The surface this binder covers runs from a helical stretch across several strands to the chain end of small nuclear ribonucleoprotein Sm D2, from the fungal group Leotiomyceta. The binder is an antibody Fv. Every structure and binding outcome here is computed rather than measured.

Target sequence (possibly one domain of the protein): MVDAKIQELMSKPRSELTEYEVAQVEEHELTTGPLSILQTAVRSRTQVLISCRNNRKILARVKAFDRHCNMVLENAKEMWTETPRLSNGSMGRKVNKDRFISKLFLRGDSVILVLLS

Starting design: VH: DVQLQESGPSLVKPSQTLSLTCSVTGDTRRSVLWSWIRKFPGNRLEYMGYVTYKDDTLYNPSLKSRISITRDTSKNQYYLDLNSVTTEDTATYYCANNAPEYWGQGTLVTVSA VL: DIVLTQSPATLSVTPGNSVSLSCRASQSVFSLLHWYQQKSHESPRLLIKAASTRVSGIPSRFSGSGSGTDFTLSINSVETEDFGMYFCQQLFGDPWTFGGGTKLEIK

Co-folded model of the target and the binder:
């Protein structure tokens, strides 16, 4: 059951809340919503797998995030597949690519899913 | 823990649409996608597709024109619709959360005239 | 699709002995590979995620190793409850795919 106090706070405009009350609502949203995986990952320092809309997958440690899934990632391994075009115009075999990025800011709107690895 | 239960018909005629429901209970705070997987006679598993908490979908290309995966968050239910079935669609159908992590008990669907 | 080839198809073992099950991918899946156990009349059970991470509650006699294209599930001192089907699954390429399975049976 959601705390009755939190329900009352969530029913009010943010402009009517104290700074402390806003912090309480934000903590509730991060710990009980679908993004609680990111909170767990930061606290336990575990890697996550992130699928992005550009067909990239990222394996990284999450250093920080916000409620919009914007993330600061560390030691990110970006992985994807390319299909090269052959000289005769046909498609070649798929080739897996990766690159290492020591620090990466990832926009939340590019994220499809996040899984703990 | 998350509990998942498949429900729907056990017998479907060819050319009809197979419609299944996955009912989910338990602690879903860490569930970010819901999947349908099937197991054919002979123990071959096929990942059919998923729907995420943002309603993004990914479908196996072998099923793309026939499959729809949807959800009703007010009921904590997830749905599989598979159109134009043939006897080759006879399988045990599972729903699962995440990649998969927890699986339902499975439901056998037979497609026959 | 990324093809996962599991070998052997059937593995007969006397309880108490150790075994290794192989999963080979047609292209690199990095470390993005899960292992499942499915006993008769049961749903699959996740054993190992991300090639080597044992899921909470899974006995320590199960372990996973490998990366890229070659992966191994090891069971030290097989117990009678371990007999059944074992599947690998990759999570790198879309669609996600499963191996054909290895049946572990009593010798």
């Amino acid at each position: 059951m959601v705390d009755a106090k939190i329900q009352e706070l969530m029913s009010k405009p943010r402009s009517e809340l104290t700074e402390y009350e806003v912090a309480q609502v934000e903590e509730h949203e991060l710990t009980t919503g679908p993004l609680s995986i990111l909170q767990t990952a930061v606290r336990s320092r575990t890697q996550v797998l992130i699928s992005c809309r550009n067909n990239r997958k990222i394996l990284a440690r999450v250093k920080a995030f916000d409620r919009h899934c914007n993330m600061v990632l560390e030691n990110a391994k970006e992985m994807w597949t390319e299909t090269p075009r052959l000289s005769n115009g046909s498609m070649g075999r798929k080739v897996n690519k990766d690159r290492f990025i020591s620090k990466l800011f990832l926009r939340g709107d590019s994220v499809i899913l996040v899984l703990l690895s | 823990d998350v509990q998942l239960q498949e429900s729907g018909p056990s017998l479907v005629k060819p050319s009809q649409t197979l419609s299944l429901t996955c009912s989910v209970t338990g602690d879903t705070r860490r569930s970010v996608l819901w999947s349908w997987i099937r197991k054919f006679p002979g123990n071959r598993l096929e990942y059919m597709g998923y729907v995420t908490y943002k309603d993004d979908t990914l479908y196996n290309p072998s099923l793309k024109s026939r499959i729809s995966i949807t959800r009703d968050t007010s009921k904590n239910q997830y749905y599989l619709d598979l159109n134009s079935v043939t006897t080759e669609d006879t399988a045990t159908y599972y729903c699962a959360n995440n990649a998969p992590e927890y699986w339902g008990q499975g439901t056998l669907v037979t497609v026959s005239a | 699709d990324i093809v996962l080839t599991q070998s052997p198809a059937t593995l007969s073992v006397t309880p108490g002995n150790s075994v290794s099950l192989s999963c080979r991918a047609s292209q690199s899946v990095f470390s993005l590979l899960h292992w499942y156990q499915q006993k008769s009349h049961e749903s699959p059970r996740l054993l190992i995620k991300a090639a080597s991470t044992r899921v909470s509650g899974i006995p320590s006699r199960f372990s996973g190793s490998g990366s890229g294209t070659d992966f191994t599930l090891s069971i030290n001192s097989v117990e009678t409850e371990d007999f059944g089907m074992y599947f690998c699954q990759q999570l790198f390429g879309d669609p996600w795919t499963f191996g054909g399975g290895t049946k572990l049976e009593i010798k």

Numbering is sequential along each chain, with no antibody numbering scheme. Binder residues are marked VH or VL, and unmarked residues belong to the target. Each variant is made from, and compared with, the best design so far, initially the starting design.

Problem: Will VL D94→Q let the binder engage the target more strongly?

Solution: No, it is predicted to bind far less strongly. VL D94, in CDR-L3, forms a salt bridge with the target's K57. Glutamine can hydrogen-bond but has no charge to pair with lysine. The variant has no reliable pose, suggesting that the charge pair helps anchor the binder, and the mutation is dropped.

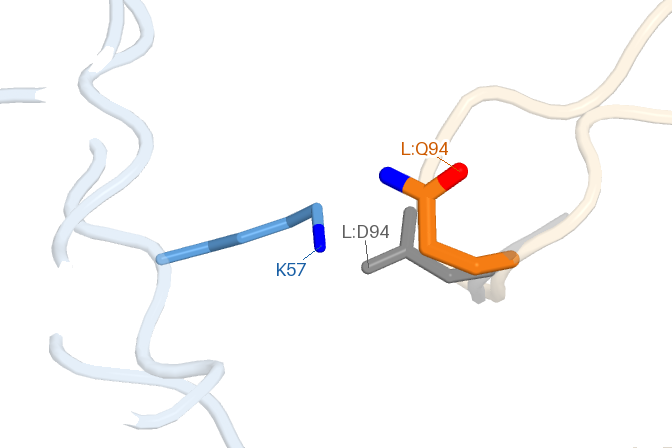
VL D94→Q beside target K57, with the old side chain in gray, the new one in orange and target residues in blue. These views use one predicted model apiece and draw its polar contacts as dashes; the text goes by what most predictions agree on, which may be fewer bonds.

Problem: Hypothetically, would VL S28→Y + VL F30→V make this binder worse at binding the target or better?

Solution: Far worse, by prediction. In CDR-L1, VL S28 makes a backbone hydrogen bond to N96, and VL F30 lies against K77, M79 and D98. Tyrosine may crowd the loop, while valine probably cannot span the surface that the ring covers. With no dependable pose and two changes at once, the cause stays open. Neither is kept.

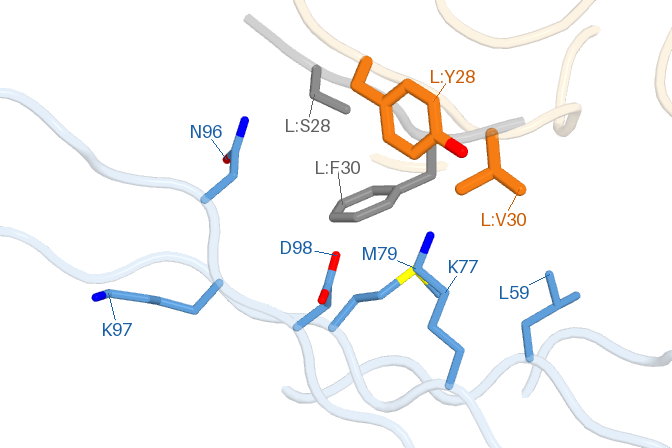
VL S28→Y + VL F30→V with target L59, K77, M79, N96, K97 and D98.

Problem: Should I expect VH V32→L to leave binding to the target intact, or change it?

Solution: Expect it to stay about intact. VH V32, in CDR-H1, rests on I37 in the target's helical stretch. Leucine keeps that contact and also reaches P34. This nonpolar patch seems to accept a slightly longer side chain without rewarding it, so valine stays.

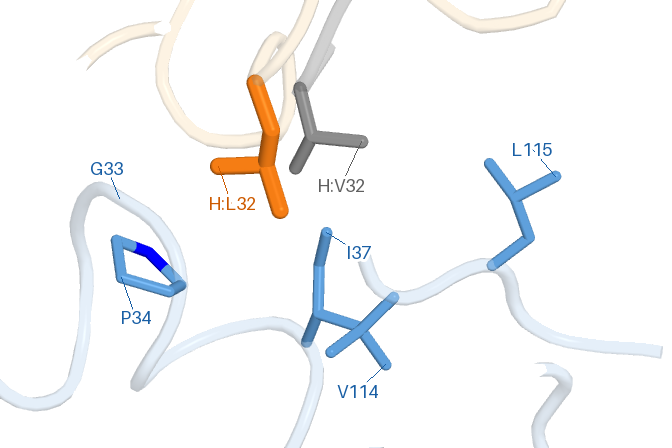
VH V32→L with target G33, P34, I37, V114 and L115.

Problem: Evaluate VH Y53→I + VL Q27→K: better binder, worse binder, or equivalent?

Solution: Roughly equivalent, as modelled. VH Y53, in CDR-H2, sits against P34, which isoleucine only grazes. In CDR-L1, VL Q27 hydrogen-bonds to N96, whereas lysine lies along K94 instead. Either the original contacts matter little or the changes offset each other. Neither mutation is adopted.

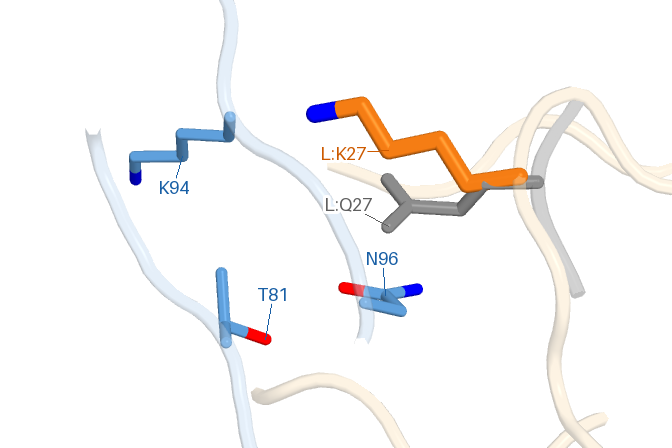
VL Q27→K with target T81, K94 and N96.

Problem: Will VH Y50→N + VL L32→F let the binder engage the target more strongly?

Solution: No, the prediction is weaker binding. VH Y50, in CDR-H2, covers L113, and VL L32, in CDR-L1, nestles against L49 and M79, all nonpolar strand residues. Asparagine would offer L113 a small polar group in place of a ring, and phenylalanine may be too bulky for the leucine's site. No trustworthy pose emerges to show which matters, and both are discarded.

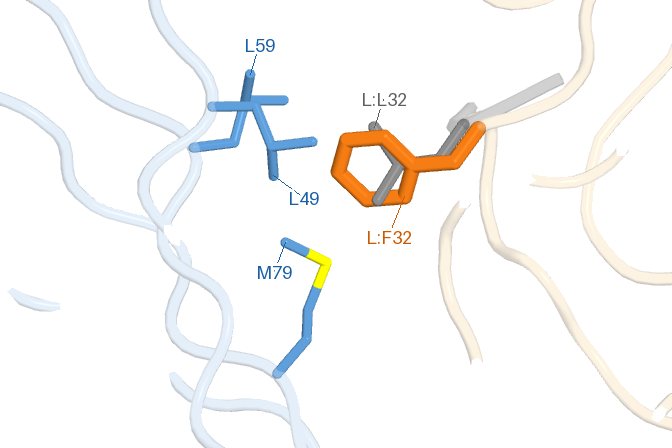
VL L32→F with target L49, L59 and M79.

Problem: Hypothetically, would VL S28→Y + VL T53→S make this binder worse at binding the target or better?

Solution: Far worse, according to the model, which cannot place the variant with confidence. VL T53, in CDR-L2, only brushes S117, and serine is a conservative replacement. Suspicion therefore falls on the tyrosine, which again puts a large ring where VL S28 bonds to N96 through the backbone. It has not been tested alone, so this remains an inference. Both mutations are dropped.

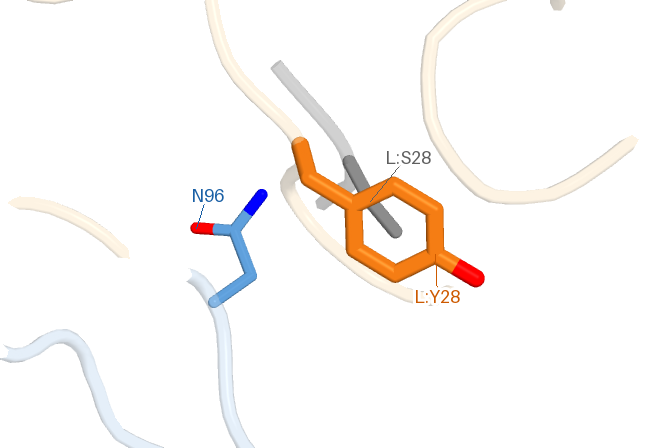
VL S28→Y beside target N96.

Problem: Should I expect VH V32→W + VL F92→H to leave binding to the target intact, or change it?

Solution: Expect a large change for the worse. VH V32 touches I37, where leucine fits but tryptophan may not. VL F92, in CDR-L3, makes a backbone hydrogen bond to K57 and presses against M79, W80 and N96, a site that may not suit the smaller, more polar histidine. The pose is too uncertain to separate these explanations, and neither mutation is kept.

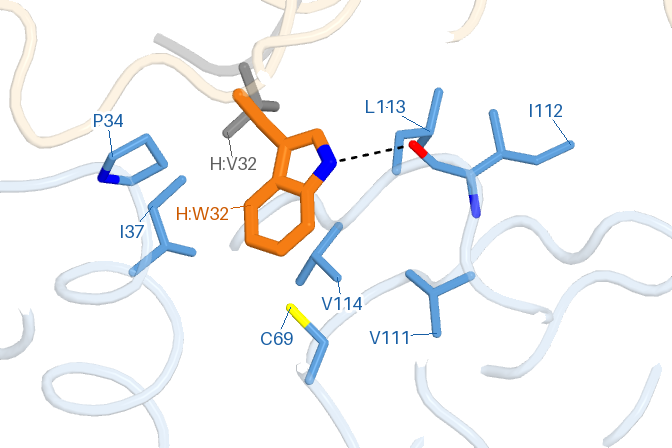
VH V32→W with target P34, I37, C69, V111, I112, L113 and V114.

Problem: Evaluate VH A99→G: better binder, worse binder, or equivalent?

Solution: A better binder, by prediction. VH A99, in CDR-H3, leans on L115, while glycine scarcely reaches it. Elsewhere, VH R30 gains packing against T40. The contacts do not fully explain the gain, though losing a methyl group and freeing the backbone may let the binder settle more comfortably. This variant becomes the best design so far.

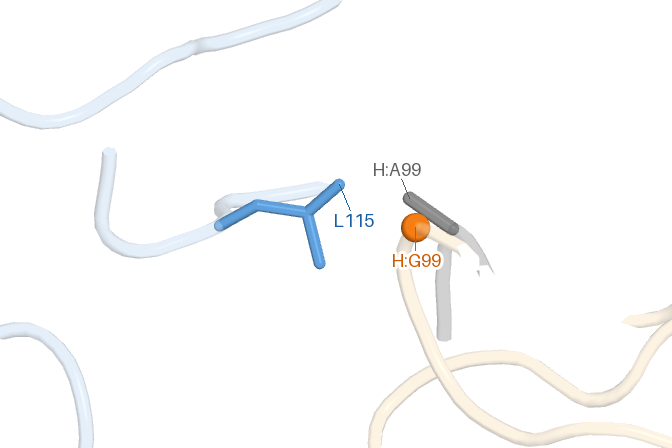
VH A99→G beside target L115.

Problem: Will VH Y53→S + VL F92→L let the binder engage the target more strongly?

Solution: No, predicted binding is far weaker. Serine at VH 53 loses P34 and finds no stable partner. Leucine at VL 92 keeps the backbone bond to K57 and the contact with M79, but gives up W80 and N96. VL S28 and VL F30 also lose their hold on N96. The phenylalanine may therefore support the neighboring loop too, although the VH mutation could share the blame. Both are rejected.

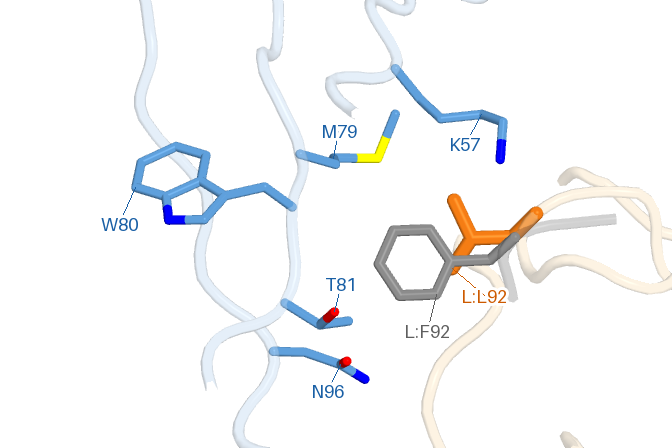
VL F92→L with target K57, M79, W80, T81 and N96.

Problem: Hypothetically, would VH L33→Y make this binder worse at binding the target or better?

Solution: Far worse, as computed. VH L33, in CDR-H1, fits against L113 and L115 on the target's last strand. The tyrosine variant has no credible pose, plausibly because a long, rigid ring with a hydroxyl does not fit this close nonpolar contact. Leucine stays.

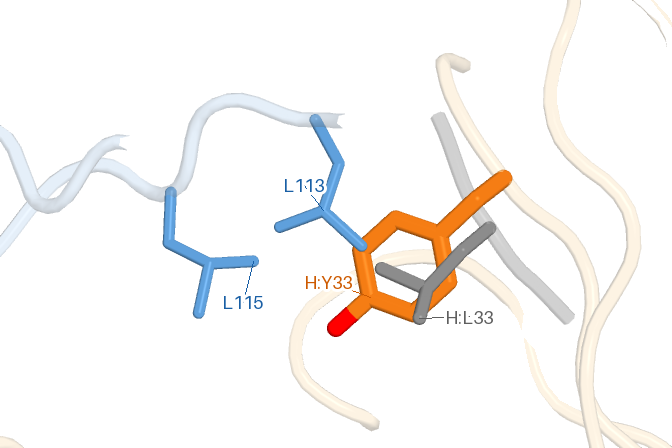
VH L33→Y with target L113 and L115.

Problem: Should I expect VL S31→R + VL A50→Y to leave binding to the target intact, or change it?

Solution: Expect a change for the better. VL S31, in CDR-L1, hardly touches L59, and VL A50, in CDR-L2, hardly touches S117. Arginine lies along L59 and hydrogen-bonds to Q47. Tyrosine packs against L49 and S117 and hydrogen-bonds to the backbone of L116. Both side chains combine a nonpolar body with a polar tip and appear to fill unused space. The pair is carried forward into the best design so far.

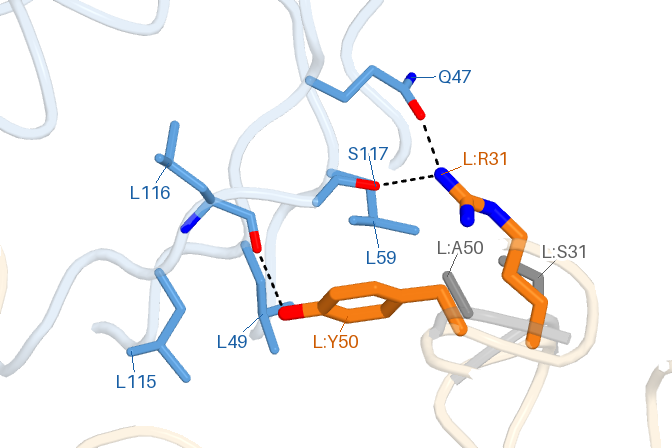
VL S31→R + VL A50→Y with target Q47, L49, L59, L115, L116 and S117.

Problem: Evaluate VL S28→R + VL L32→F: better binder, worse binder, or equivalent?

Solution: A worse binder, as modelled. Arginine at VL 28 loses the backbone bond to N96 and brings its positive charge close to K77. Phenylalanine at VL 32 keeps L49 and L59 but trades M79 for L115 and S117. The pose shifts: VH D56 gains I112, VL F30 gains L59 and VL L91 gains L115, while VH R29 loses T31 and VH R30 loses T40. The new contacts apparently do not make up for the repulsion and lost contacts. Neither mutation is kept.

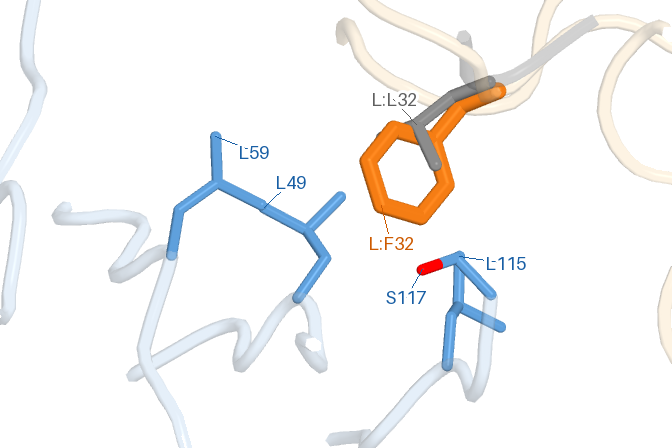
VL L32→F with target L49, L59, L115 and S117, the old binder laid onto the new pose.

Problem: Will VL Y50→A let the binder engage the target more strongly?

Solution: No, it is predicted to bind less strongly. Alanine still touches S117 but loses L49 and the hydrogen bond to the L116 backbone, and VL R31 no longer rests on L59. This single reversal shows that the tyrosine contributes to the predicted binding, perhaps partly by positioning the arginine. Tyrosine stays.

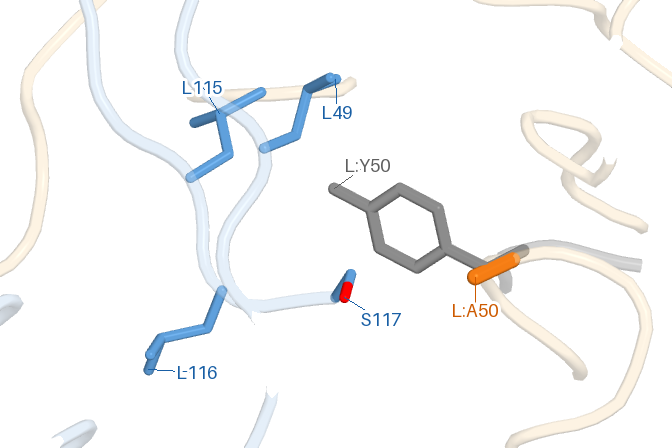
VL Y50→A with target L49, L115, L116 and S117.

Problem: Hypothetically, would VH R30→N + VL Q27→L make this binder worse at binding the target or better?

Solution: Better, by prediction. VH R30, in CDR-H1, packs against I37 and T40 and hydrogen-bonds to T40. The shorter asparagine keeps I37 and bonds to S36 instead. Leucine at VL 27 exchanges a hydrogen bond to N96 for packing against both K94 and N96, plausibly using the lysine's nonpolar stem. Elsewhere, VH L33 picks up L115 and VH R29 loses T32. Neither mutation can be credited alone, and both join the best design so far.

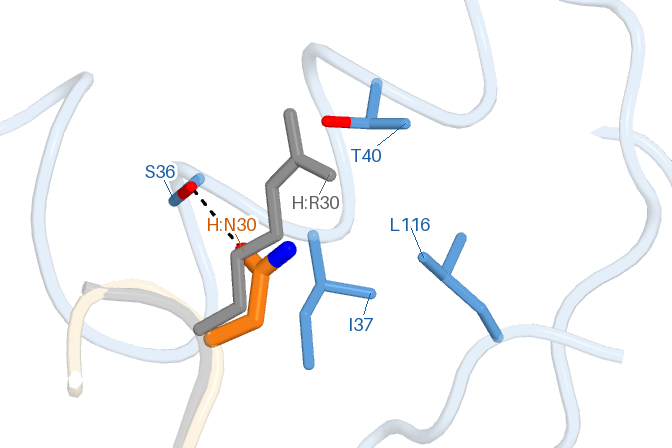
VH R30→N with target S36, I37, T40 and L116.

Problem: Should I expect VH D55→G + VL V55→L to leave binding to the target intact, or change it?

Solution: Expect it to remain essentially intact. These positions, in CDR-H2 and CDR-L2 respectively, make no consistent contact with the target before or after mutation, which probably explains the lack of effect. Neither mutation is adopted.

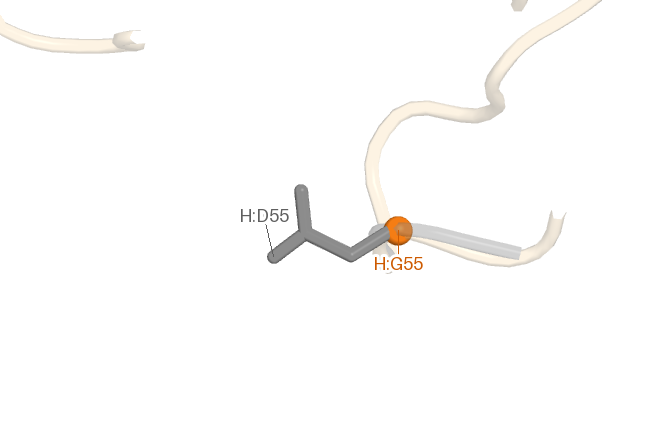
VH D55→G, with no target residue close enough to be drawn.

Problem: Evaluate VH K54→W + VL F30→T: better binder, worse binder, or equivalent?

Solution: A far worse binder, as computed, with no reliable pose. VH K54, in CDR-H2, sits near the like-charged R53, and tryptophan would remove that repulsion but add much bulk. VL F30 spans K77, M79, N96, K97 and D98, more than threonine is likely to cover. The earlier variant with valine here also fared badly, which points to a need for the ring, though neither mutation was tested alone. Both are dropped.

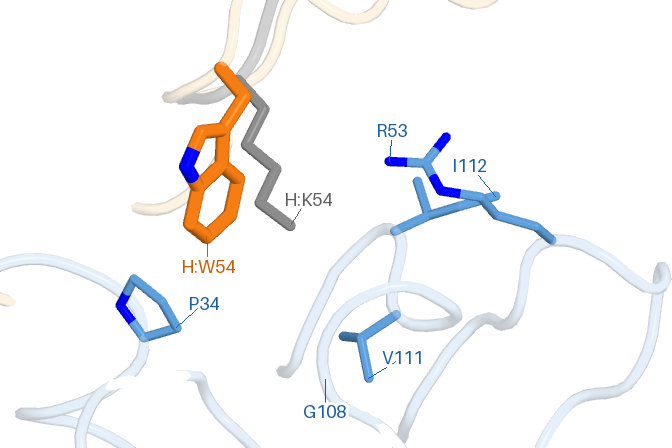
VH K54→W with target P34, R53, G108, V111 and I112, the variant laid onto the earlier design's pose.

The best design overall carries VH R30→N + VH A99→G + VL Q27→L + VL S31→R + VL A50→Y. It is predicted to bind far better than the starting design, and its interface is modelled with confidence.

Final design: VH: DVQLQESGPSLVKPSQTLSLTCSVTGDTRNSVLWSWIRKFPGNRLEYMGYVTYKDDTLYNPSLKSRISITRDTSKNQYYLDLNSVTTEDTATYYCANNGPEYWGQGTLVTVSA VL: DIVLTQSPATLSVTPGNSVSLSCRASLSVFRLLHWYQQKSHESPRLLIKYASTRVSGIPSRFSGSGSGTDFTLSINSVETEDFGMYFCQQLFGDPWTFGGGTKLEIK

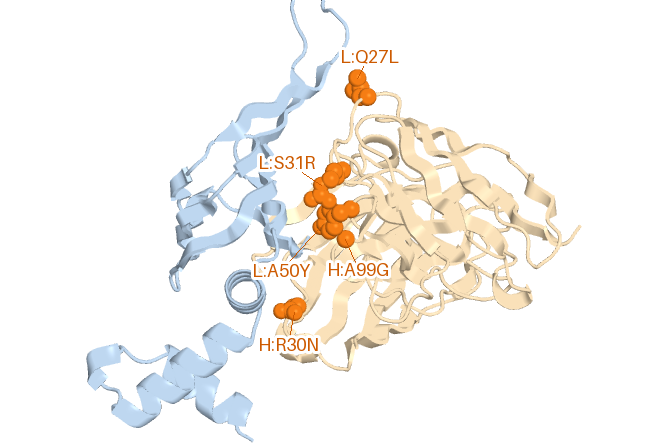
The whole final complex, with the target in pale blue, the binder in pale orange and the side chains that differ from the start as orange spheres.

Against this target, the predictions favor nonpolar packing across the strands, held in place by a few polar contacts. Single mutations give the clearest guidance: an acidic residue at VL 94 to meet K57, leucine rather than tyrosine at VH 33 against L113 and L115, glycine rather than alanine at VH 99, and tyrosine at VL 50 to reach L49 and the L116 backbone.

Paired mutations suggest, less firmly, keeping phenylalanines at VL 30 and VL 92 around M79 and N96, leucine at VL 32, a small residue at VL 28 and a ring at VH 50 over L113. The favored design also has arginine at VL 31 bonding to Q47, leucine at VL 27 along K94, and asparagine at VH 30 bonding to S36. Valine or leucine serves at VH 32 against I37. The salt bridge from VH D56 to R53 is present in both the starting and final designs but is untested.

The predictions argue against neutralizing the partner of K57 or crowding VH 33. More tentatively, they disfavor shrinking the two VL phenylalanines, adding bulk at VL 28 or VL 32, and placing a positive charge beside K77.